The target was a bacterial PqqD family protein, or possibly one domain of it: MAERTQPNKICRPREDLGIERIEDDLLILDKRNQKVHQLNTTASVIWANIIAGQETDGIVREIVETFDISPEVASQDVTRIVDEFCALGLLENPAEHSNH

The starting antibody Fv, with heavy (HC) and light (LC) chains each numbered sequentially, was: VH: EVKLHQSGAELVNPGASVKISCKAPGYTFHSRYMEWVKQRPGHGLEWIGEIDTRDGDTNYNEKFKDKATFTADTSSNTAYMQLSSLTSDDSAVYYCAKGRFLYWGQGTTVTVSS VL: DIELTQSPSSMYASLGERVTITCKASQDIYSLLNWFQQKPGKSPKTLIYHLGFLMDGVPSRFSGSGSGQDYSLIISSLEFEDMGIYYCLQLYSSPLTFGGGTKLELK

This is the structural model for those sequences.
């Protein structure tokens, strides 16, 4: 329990989130924190693949294939957007139990 | 407008092999994977598998692993599917697709004669 | 393998009608589903990808909805050029699988 664990990039989404669609954007409804997050198309595809249990490499593939952008740009975008999801508290950290 | 160009129709004898080509446009695609699909009347659409055209890595539908072989030529932006040991069940229209099926080829009709 | 069941298998509809085509998956596919149209003798044309996003150039009368196992393609006001066969495709799990198709004919 006192052991410090580096977080994996395979954190799963919180289960208490609502998902709605408005035009071409997804809205994530965070009732716990009383916030609404609007995702553009790229972020929405990343979010869907995280929910589906994809790892970072799989998500990068989906972004490269769907949007026809370079793997380097896709990797940077995936990393940035996943970090934003973490910062917004939308992903659970399964290892955080021991280090609040 | 993205168009994938497939090789022309094939009329072949049972037991033979056929090789279908699928050429991506001349501009640069970052998308690496080419998908292959079989369509028969009354049997719908079936995914055959995919190839990473940059490193040759393949993923076959188990149903087709002994029937189809994928290759690719990166320098010509062309992917290939070879169908072996042809039977009447292999008579179909075959499609390539790219970009997670956002873009489709025009199809190649293969007819296995009796 | 994930089975996709489309309903109806065929239908007749009048110009200007709202048309709904459904695709039911045998398990959750997390909105990783495409819809495409195929006209007789032509190659498929993808209309909608993941989460109901429209491809560029697809008329706004087309929309996709659904989650979990249940998905729909909606044409808000049917036009003559919308006749053809519509398919769903799940992109969640290998092997990738297609619905059986829905043939849409003018009444």

All structures and outcomes here came from a predictive model, not from measurement, and real binding may differ.

## Round 1

HC Arg100Lys and LC Tyr30Lys/Gly52Ala were applied to the starting design, the first incumbent. HC Arg100 had formed a salt bridge with target Glu62, LC Tyr30 lay against target Ile51 and Ala52, and the LC Gly52 backbone hydrogen-bonded to target Arg21. The variant ranked far lower and was discarded. It could not be placed reliably, although a lysine seemed a poor partner for the nonpolar patch under LC Tyr30.

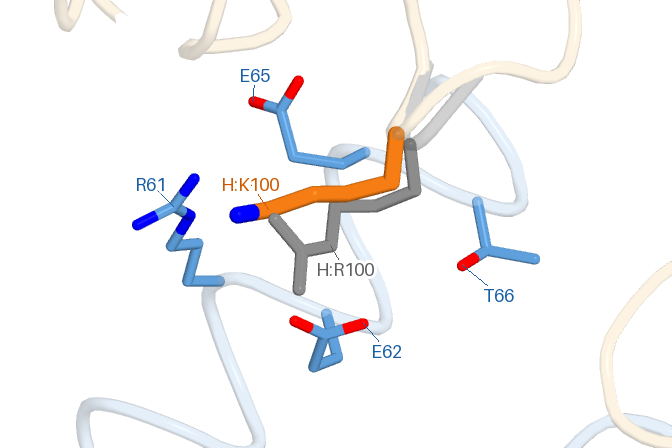
HC Arg100Lys near target Arg61, Glu62 and Glu65, with the old side chain gray, the new orange and the target blue. These views use one predicted model apiece and draw its polar contacts as dashes; the text goes by what most predictions agree on, which may be fewer bonds.

## Round 2

HC Phe29Lys/Tyr33Lys/Arg100Lys replaced the Glu62 partner and two rings, one resting on target Asp68, the other on target Arg61 and Glu65. Predicted binding was much weaker. No dependable pose emerged, suggesting that positive charge could not substitute for aromatic packing, even on this acidic stretch.

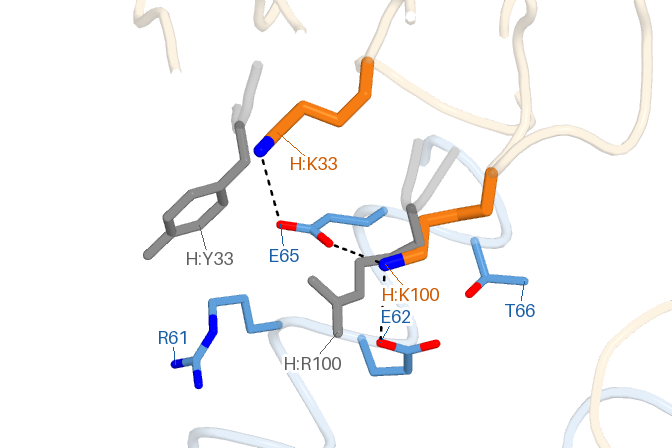
HC Tyr33Lys/Arg100Lys beside target Arg61, Glu62 and Glu65.

## Round 3

HC Ser31Gly/Glu50Ser and LC Tyr49Phe altered, respectively, a hydrogen bond to target Glu65, a salt bridge to target Arg61 and a ring against target Thr66. The calculation strongly disfavored the combination and left its placement uncertain. Removing several polar groups together may have cost too much.

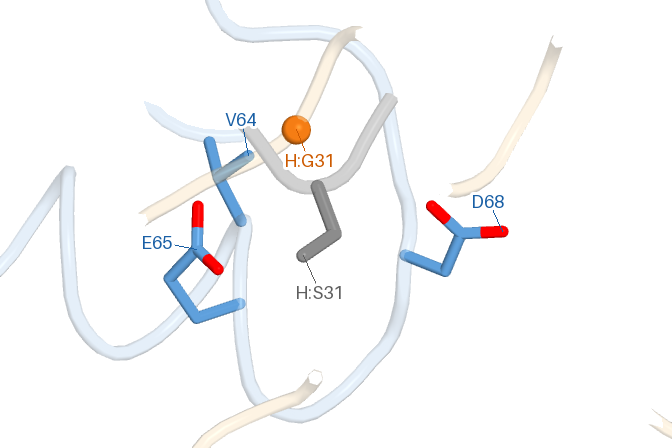
HC Ser31Gly with target Val64, Glu65 and Asp68.

## Round 4

In LC Leu32Tyr/Gly52Ile, the leucine had grazed target Ala48, Asn49 and Ala52, while the glycine held target Arg21 through its backbone. Predicted affinity decreased sharply. With no trustworthy structure, crowding by either larger residue remained a conjecture.

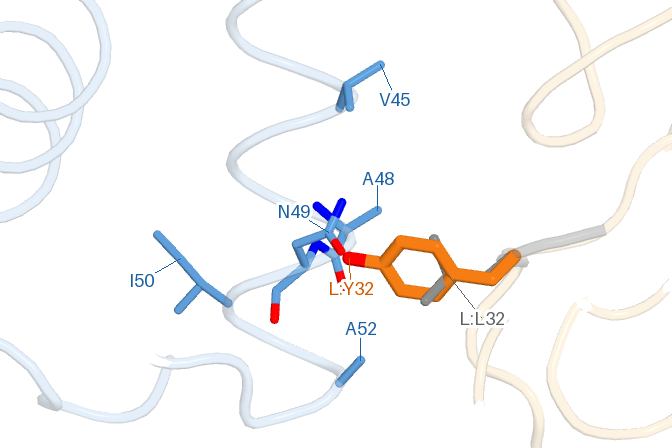
LC Leu32Tyr facing target Ala48, Asn49 and Ala52.

## Round 5

HC Gly99Phe and LC Leu54Trp put rings at a position just brushing target Glu65 and Thr66 and at one without steady contact. The modelled interface deteriorated severely. The pose was unresolved; either ring may have disturbed its loop.

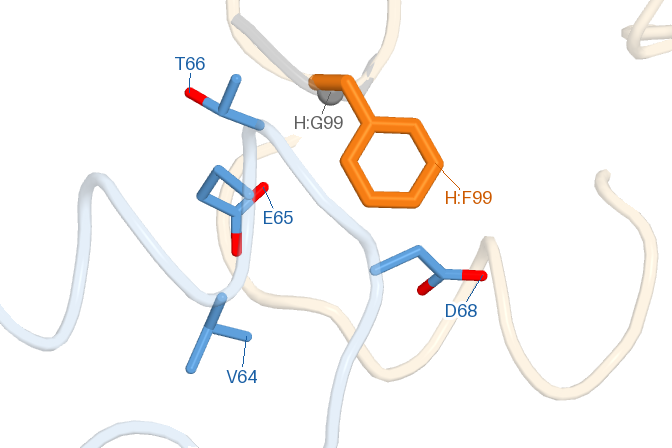
HC Gly99Phe near target Glu65, Thr66 and Asp68.

## Round 6

HC Tyr33Lys/Arg100Tyr/Leu102Glu changed the residues covering target Arg61, Glu62 and Glu65, plus a leucine against target Thr66. This design ranked far below the incumbent, without a credible pose. Losing the Glu62 salt bridge while adding a carboxylate near an acidic helix was a plausible cause.

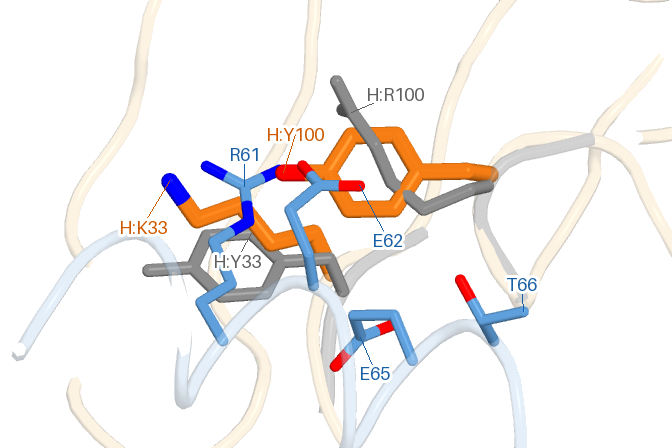
HC Tyr33Lys/Arg100Tyr with target Arg61, Glu62 and Glu65.

## Round 7

HC Tyr33Lys/Arg100His again replaced the ring on target Arg61 and the partner of target Glu62. Predicted binding was far weaker, and no placement was convincing. Histidine, shorter and mostly neutral, probably could not reproduce the salt bridge, but the lysine might equally have been responsible.

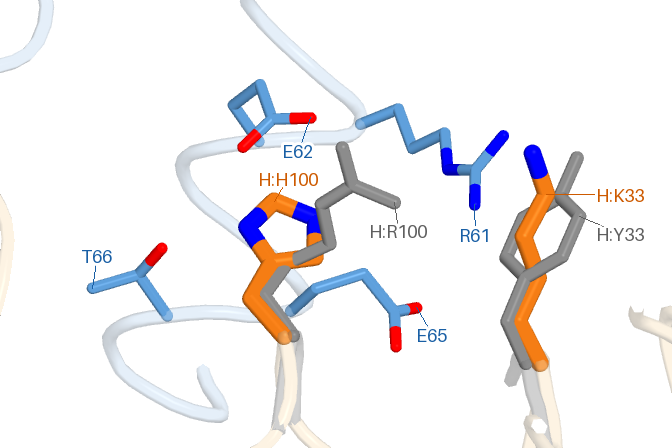
HC Tyr33Lys/Arg100His beside target Arg61, Glu62 and Glu65.

## Round 8

HC Leu102Asp and LC Leu32Phe exchanged one leucine lying on target Thr66 and another skimming target Ala48, Asn49 and Ala52. The pair was heavily disfavored by the calculation and gave no reliable complex. Burying an acid or accommodating a large ring could each have been costly.

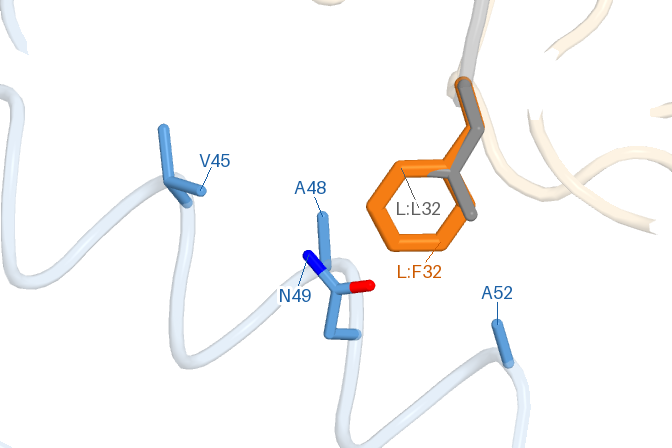
LC Leu32Phe facing target Ala48, Asn49 and Ala52.

## Round 9

HC Tyr33Ser and LC Leu32Arg replaced the ring over target Arg61 and Glu65 and the loosely fitting leucine near target Asn49. Predicted affinity decreased greatly. LC Arg32 hydrogen-bonded to target Asn49 and formed a salt bridge with Glu62, but HC Ser33 kept only the backbone bond to Glu65. The HC Glu50 salt bridge and HC Phe29 packing also vanished, suggesting that the tyrosine had supported its neighbors.

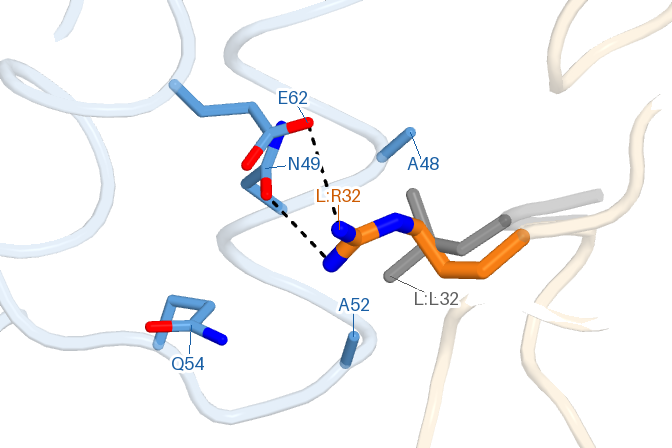
LC Leu32Arg with target Asn49 and Glu62.

## Round 10

HC Gly99Arg and LC Leu32His changed two residues with marginal contacts, around target Thr66 and Asn49 respectively. The modelled interface improved, making this the new incumbent. HC Arg99 hydrogen-bonded to the target Thr66 backbone and lay against Phe67 and Asp68. LC His32 packed on target Ala48 and Asn49, hydrogen-bonding to the latter. These polar additions apparently outweighed a loosening of LC Leu51, though their shares could not be separated.

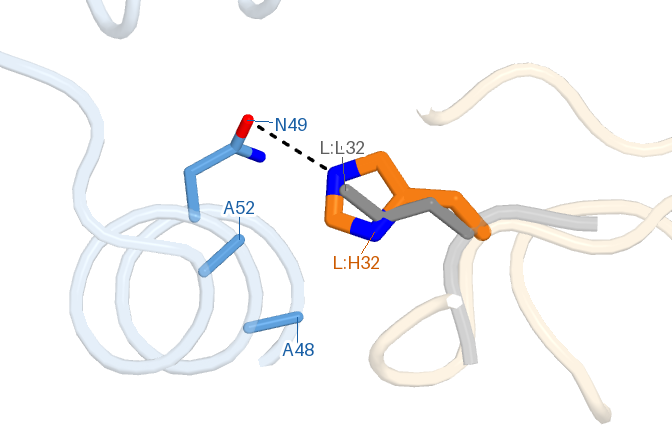
LC Leu32His against target Ala48, Asn49 and Ala52.

## Round 11

LC Ser31Tyr/Phe53Ile involved a serine without persistent contact and a ring on target Asp24, Thr41 and Ser44. The ranking was essentially unchanged, so the incumbent stayed. LC Tyr31 reached target Ile19, Ala48 and Ile51, while LC Ile53 gave up Ser44; gain and loss may have cancelled.

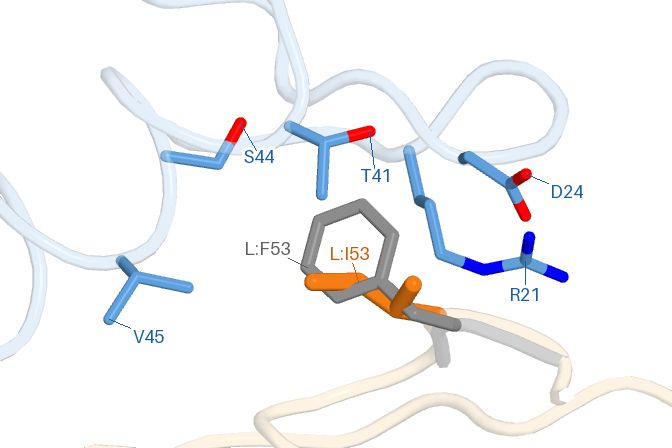
LC Phe53Ile near target Asp24, Thr41 and Ser44.

## Round 12

LC Ser31Tyr/Leu51Ala/Met55Lys changed a leucine resting on target Arg21 and two residues with no stable contact. Predicted binding was stronger, and all three mutations were kept. LC Tyr31 covered target Leu26 and Ala48, LC Ala51 scarcely reached Arg21, and LC Lys55 made no lasting contact. LC His32 traded its packing for a hydrogen bond to target Glu62, and the LC His50 backbone bonded to Arg21. The smaller alanine may have let the tyrosine settle.

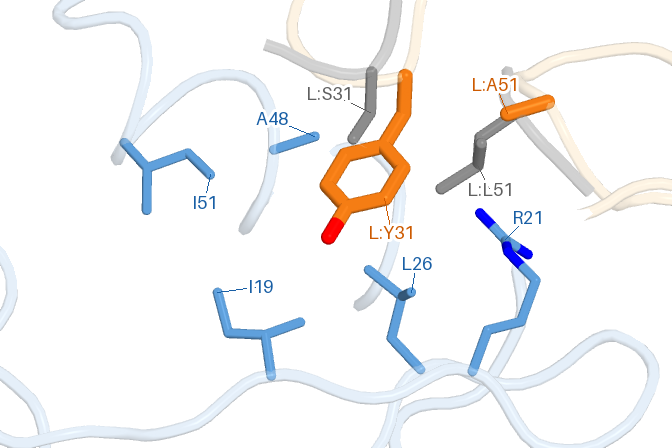
LC Ser31Tyr/Leu51Ala with target Arg21, Leu26 and Ala48.

## Round 13

HC Phe29Leu/Arg99Tyr replaced a ring now only grazing target Asp68 and the arginine bonded to the target Thr66 backbone. The variant ranked much lower. HC Leu29 remained marginal, while HC Tyr99 hydrogen-bonded to Asp68 but lost Thr66 and Phe67. A flexible cation probably suited the carbonyls at this helix end better than a ring.

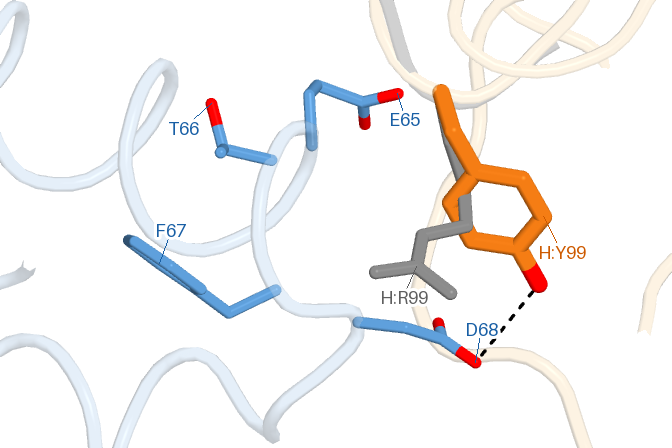
HC Arg99Tyr beside target Thr66, Phe67 and Asp68.

## Round 14

In LC Tyr30Glu/His50Phe, the tyrosine had covered target Ile51 and Ala52, and the histidine had touched target Val45 and bonded to Arg21 through its backbone. The modelled interface deteriorated badly, leaving no secure pose. As in round 1, a charge on the nonpolar patch was a suspect.

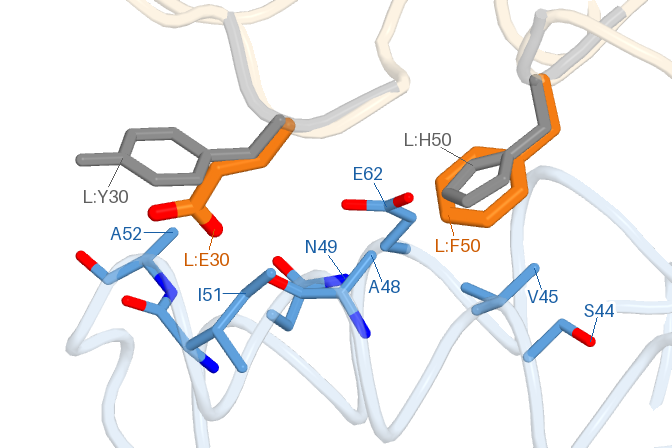
LC Tyr30Glu/His50Phe with target Val45, Ile51 and Ala52.

## Round 15

HC Arg99Leu and LC Phe53Asp removed the hydrogen-bond donor to target Thr66 and the ring on target Asp24, Thr41 and Ser44. Predicted affinity decreased steeply, and the pose became uncertain. Leucine's side chain could donate no hydrogen bond, and the aspartate may have repelled target Asp24.

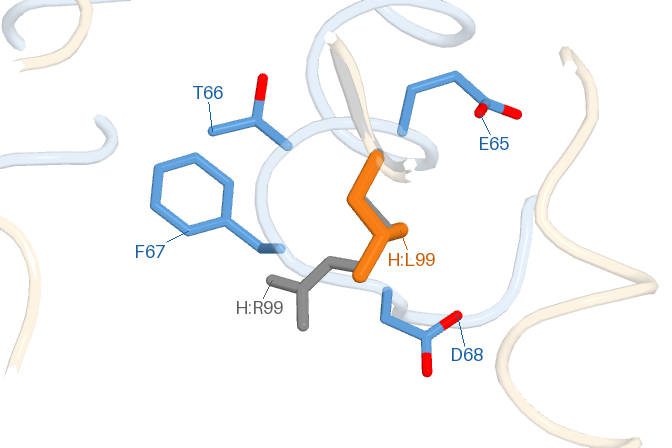
HC Arg99Leu near target Thr66, Phe67 and Asp68.

## Round 16

LC Phe53Ile/Tyr92Met replaced that same ring and a tyrosine in faint contact with target Ala52 and Gln54. The calculation favored the pair, which became the incumbent. LC Ile53 retained target Asp24 and Thr41, and LC Met92 packed against Ala52 and Gln54. The flexible methionine perhaps fitted this edge better, although neither mutation was tested alone.

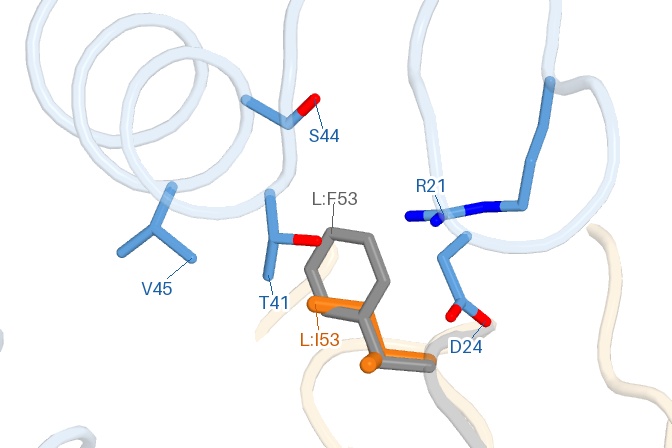
LC Phe53Ile against target Asp24, Thr41 and Ser44.

## Round 17

LC Ala51Lys/Ile53Tyr/Met92Tyr changed the alanine near target Arg21, the isoleucine on target Asp24 and Thr41, and the methionine on target Ala52 and Gln54. Predicted binding was far weaker. LC Tyr53 added hydrogen bonds to target Ser44 and the Asp24 backbone, but LC Lys51 brought positive charge beside Arg21, and LC Tyr92 lost Gln54. The backbone bonds from LC His50 and Leu54 to target Arg21 and Asp24 disappeared, possibly because repulsion or bulk displaced the loop.

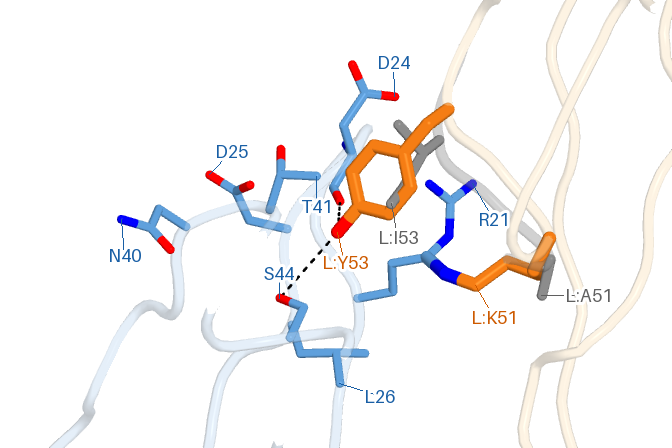
LC Ala51Lys/Ile53Tyr with target Arg21, Asp24 and Ser44.

## Round 18

HC Ser31Leu and LC Tyr30Met replaced a serine hydrogen-bonded to target Glu65 and Asp68 and the ring over target Ile51 and Ala52. The design ranked lower and was dropped. LC Met30 preserved both contacts, whereas HC Leu31 offered only packing, and the backbone bonds from HC Phe29 and Tyr33 were lost. Disruption of this polar network was the likelier cause.

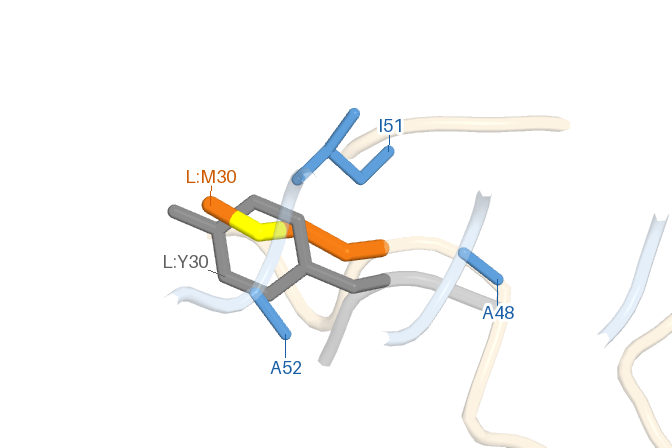
LC Tyr30Met beside target Ala48, Ile51 and Ala52.

## The resulting design

The best design, from round 16, carried HC Gly99Arg and LC Ser31Tyr/Leu32His/Leu51Ala/Phe53Ile/Met55Lys/Tyr92Met. It ranked far higher than the start and had a confidently predicted interface.

Its sequence was: VH: EVKLHQSGAELVNPGASVKISCKAPGYTFHSRYMEWVKQRPGHGLEWIGEIDTRDGDTNYNEKFKDKATFTADTSSNTAYMQLSSLTSDDSAVYYCAKRRFLYWGQGTTVTVSS VL: DIELTQSPSSMYASLGERVTITCKASQDIYYHLNWFQQKPGKSPKTLIYHAGILKDGVPSRFSGSGSGQDYSLIISSLEFEDMGIYYCLQLMSSPLTFGGGTKLELK

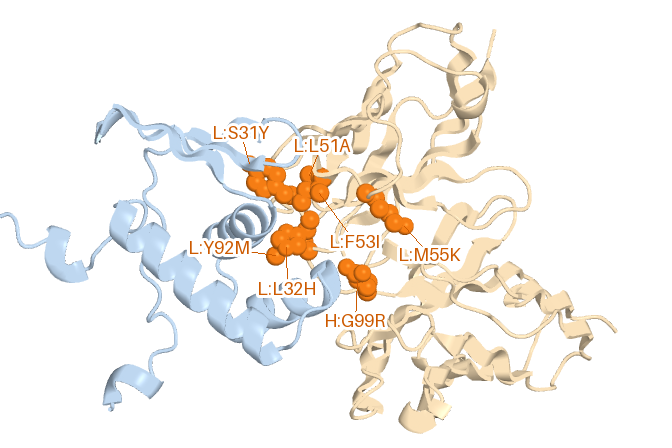
The final complex, with the target pale blue, the binder pale orange and mutated side chains as orange spheres.

## What the predictions favored

Along the target stretch from Arg61 to Ser70, the predictions favored backbone hydrogen bonds from HC residues 29 to 33, with a small polar serine at HC 31 and an aromatic ring at HC 33. HC Glu50 and Arg100 complemented target Arg61 and Glu62, while HC Arg99 bonded to the backbone of target Glu65 and Thr66.

On the light chain, they favored tyrosines at LC 30 and 31 over target Ile51, Ala52, Leu26 and Ala48, and a compact polar histidine at LC 32 between target Asn49 and Glu62. Small residues at LC 51 and 52 and aliphatic ones at LC 53 and 92 completed the preferred surface.

Disfavored designs put charge at LC 30, acids at HC 102 or LC 53, lysine beside target Arg21, or larger residues at LC 52, or they replaced HC Tyr33 or Arg100. Because mutations always came in groups, each of these warnings remained an inference.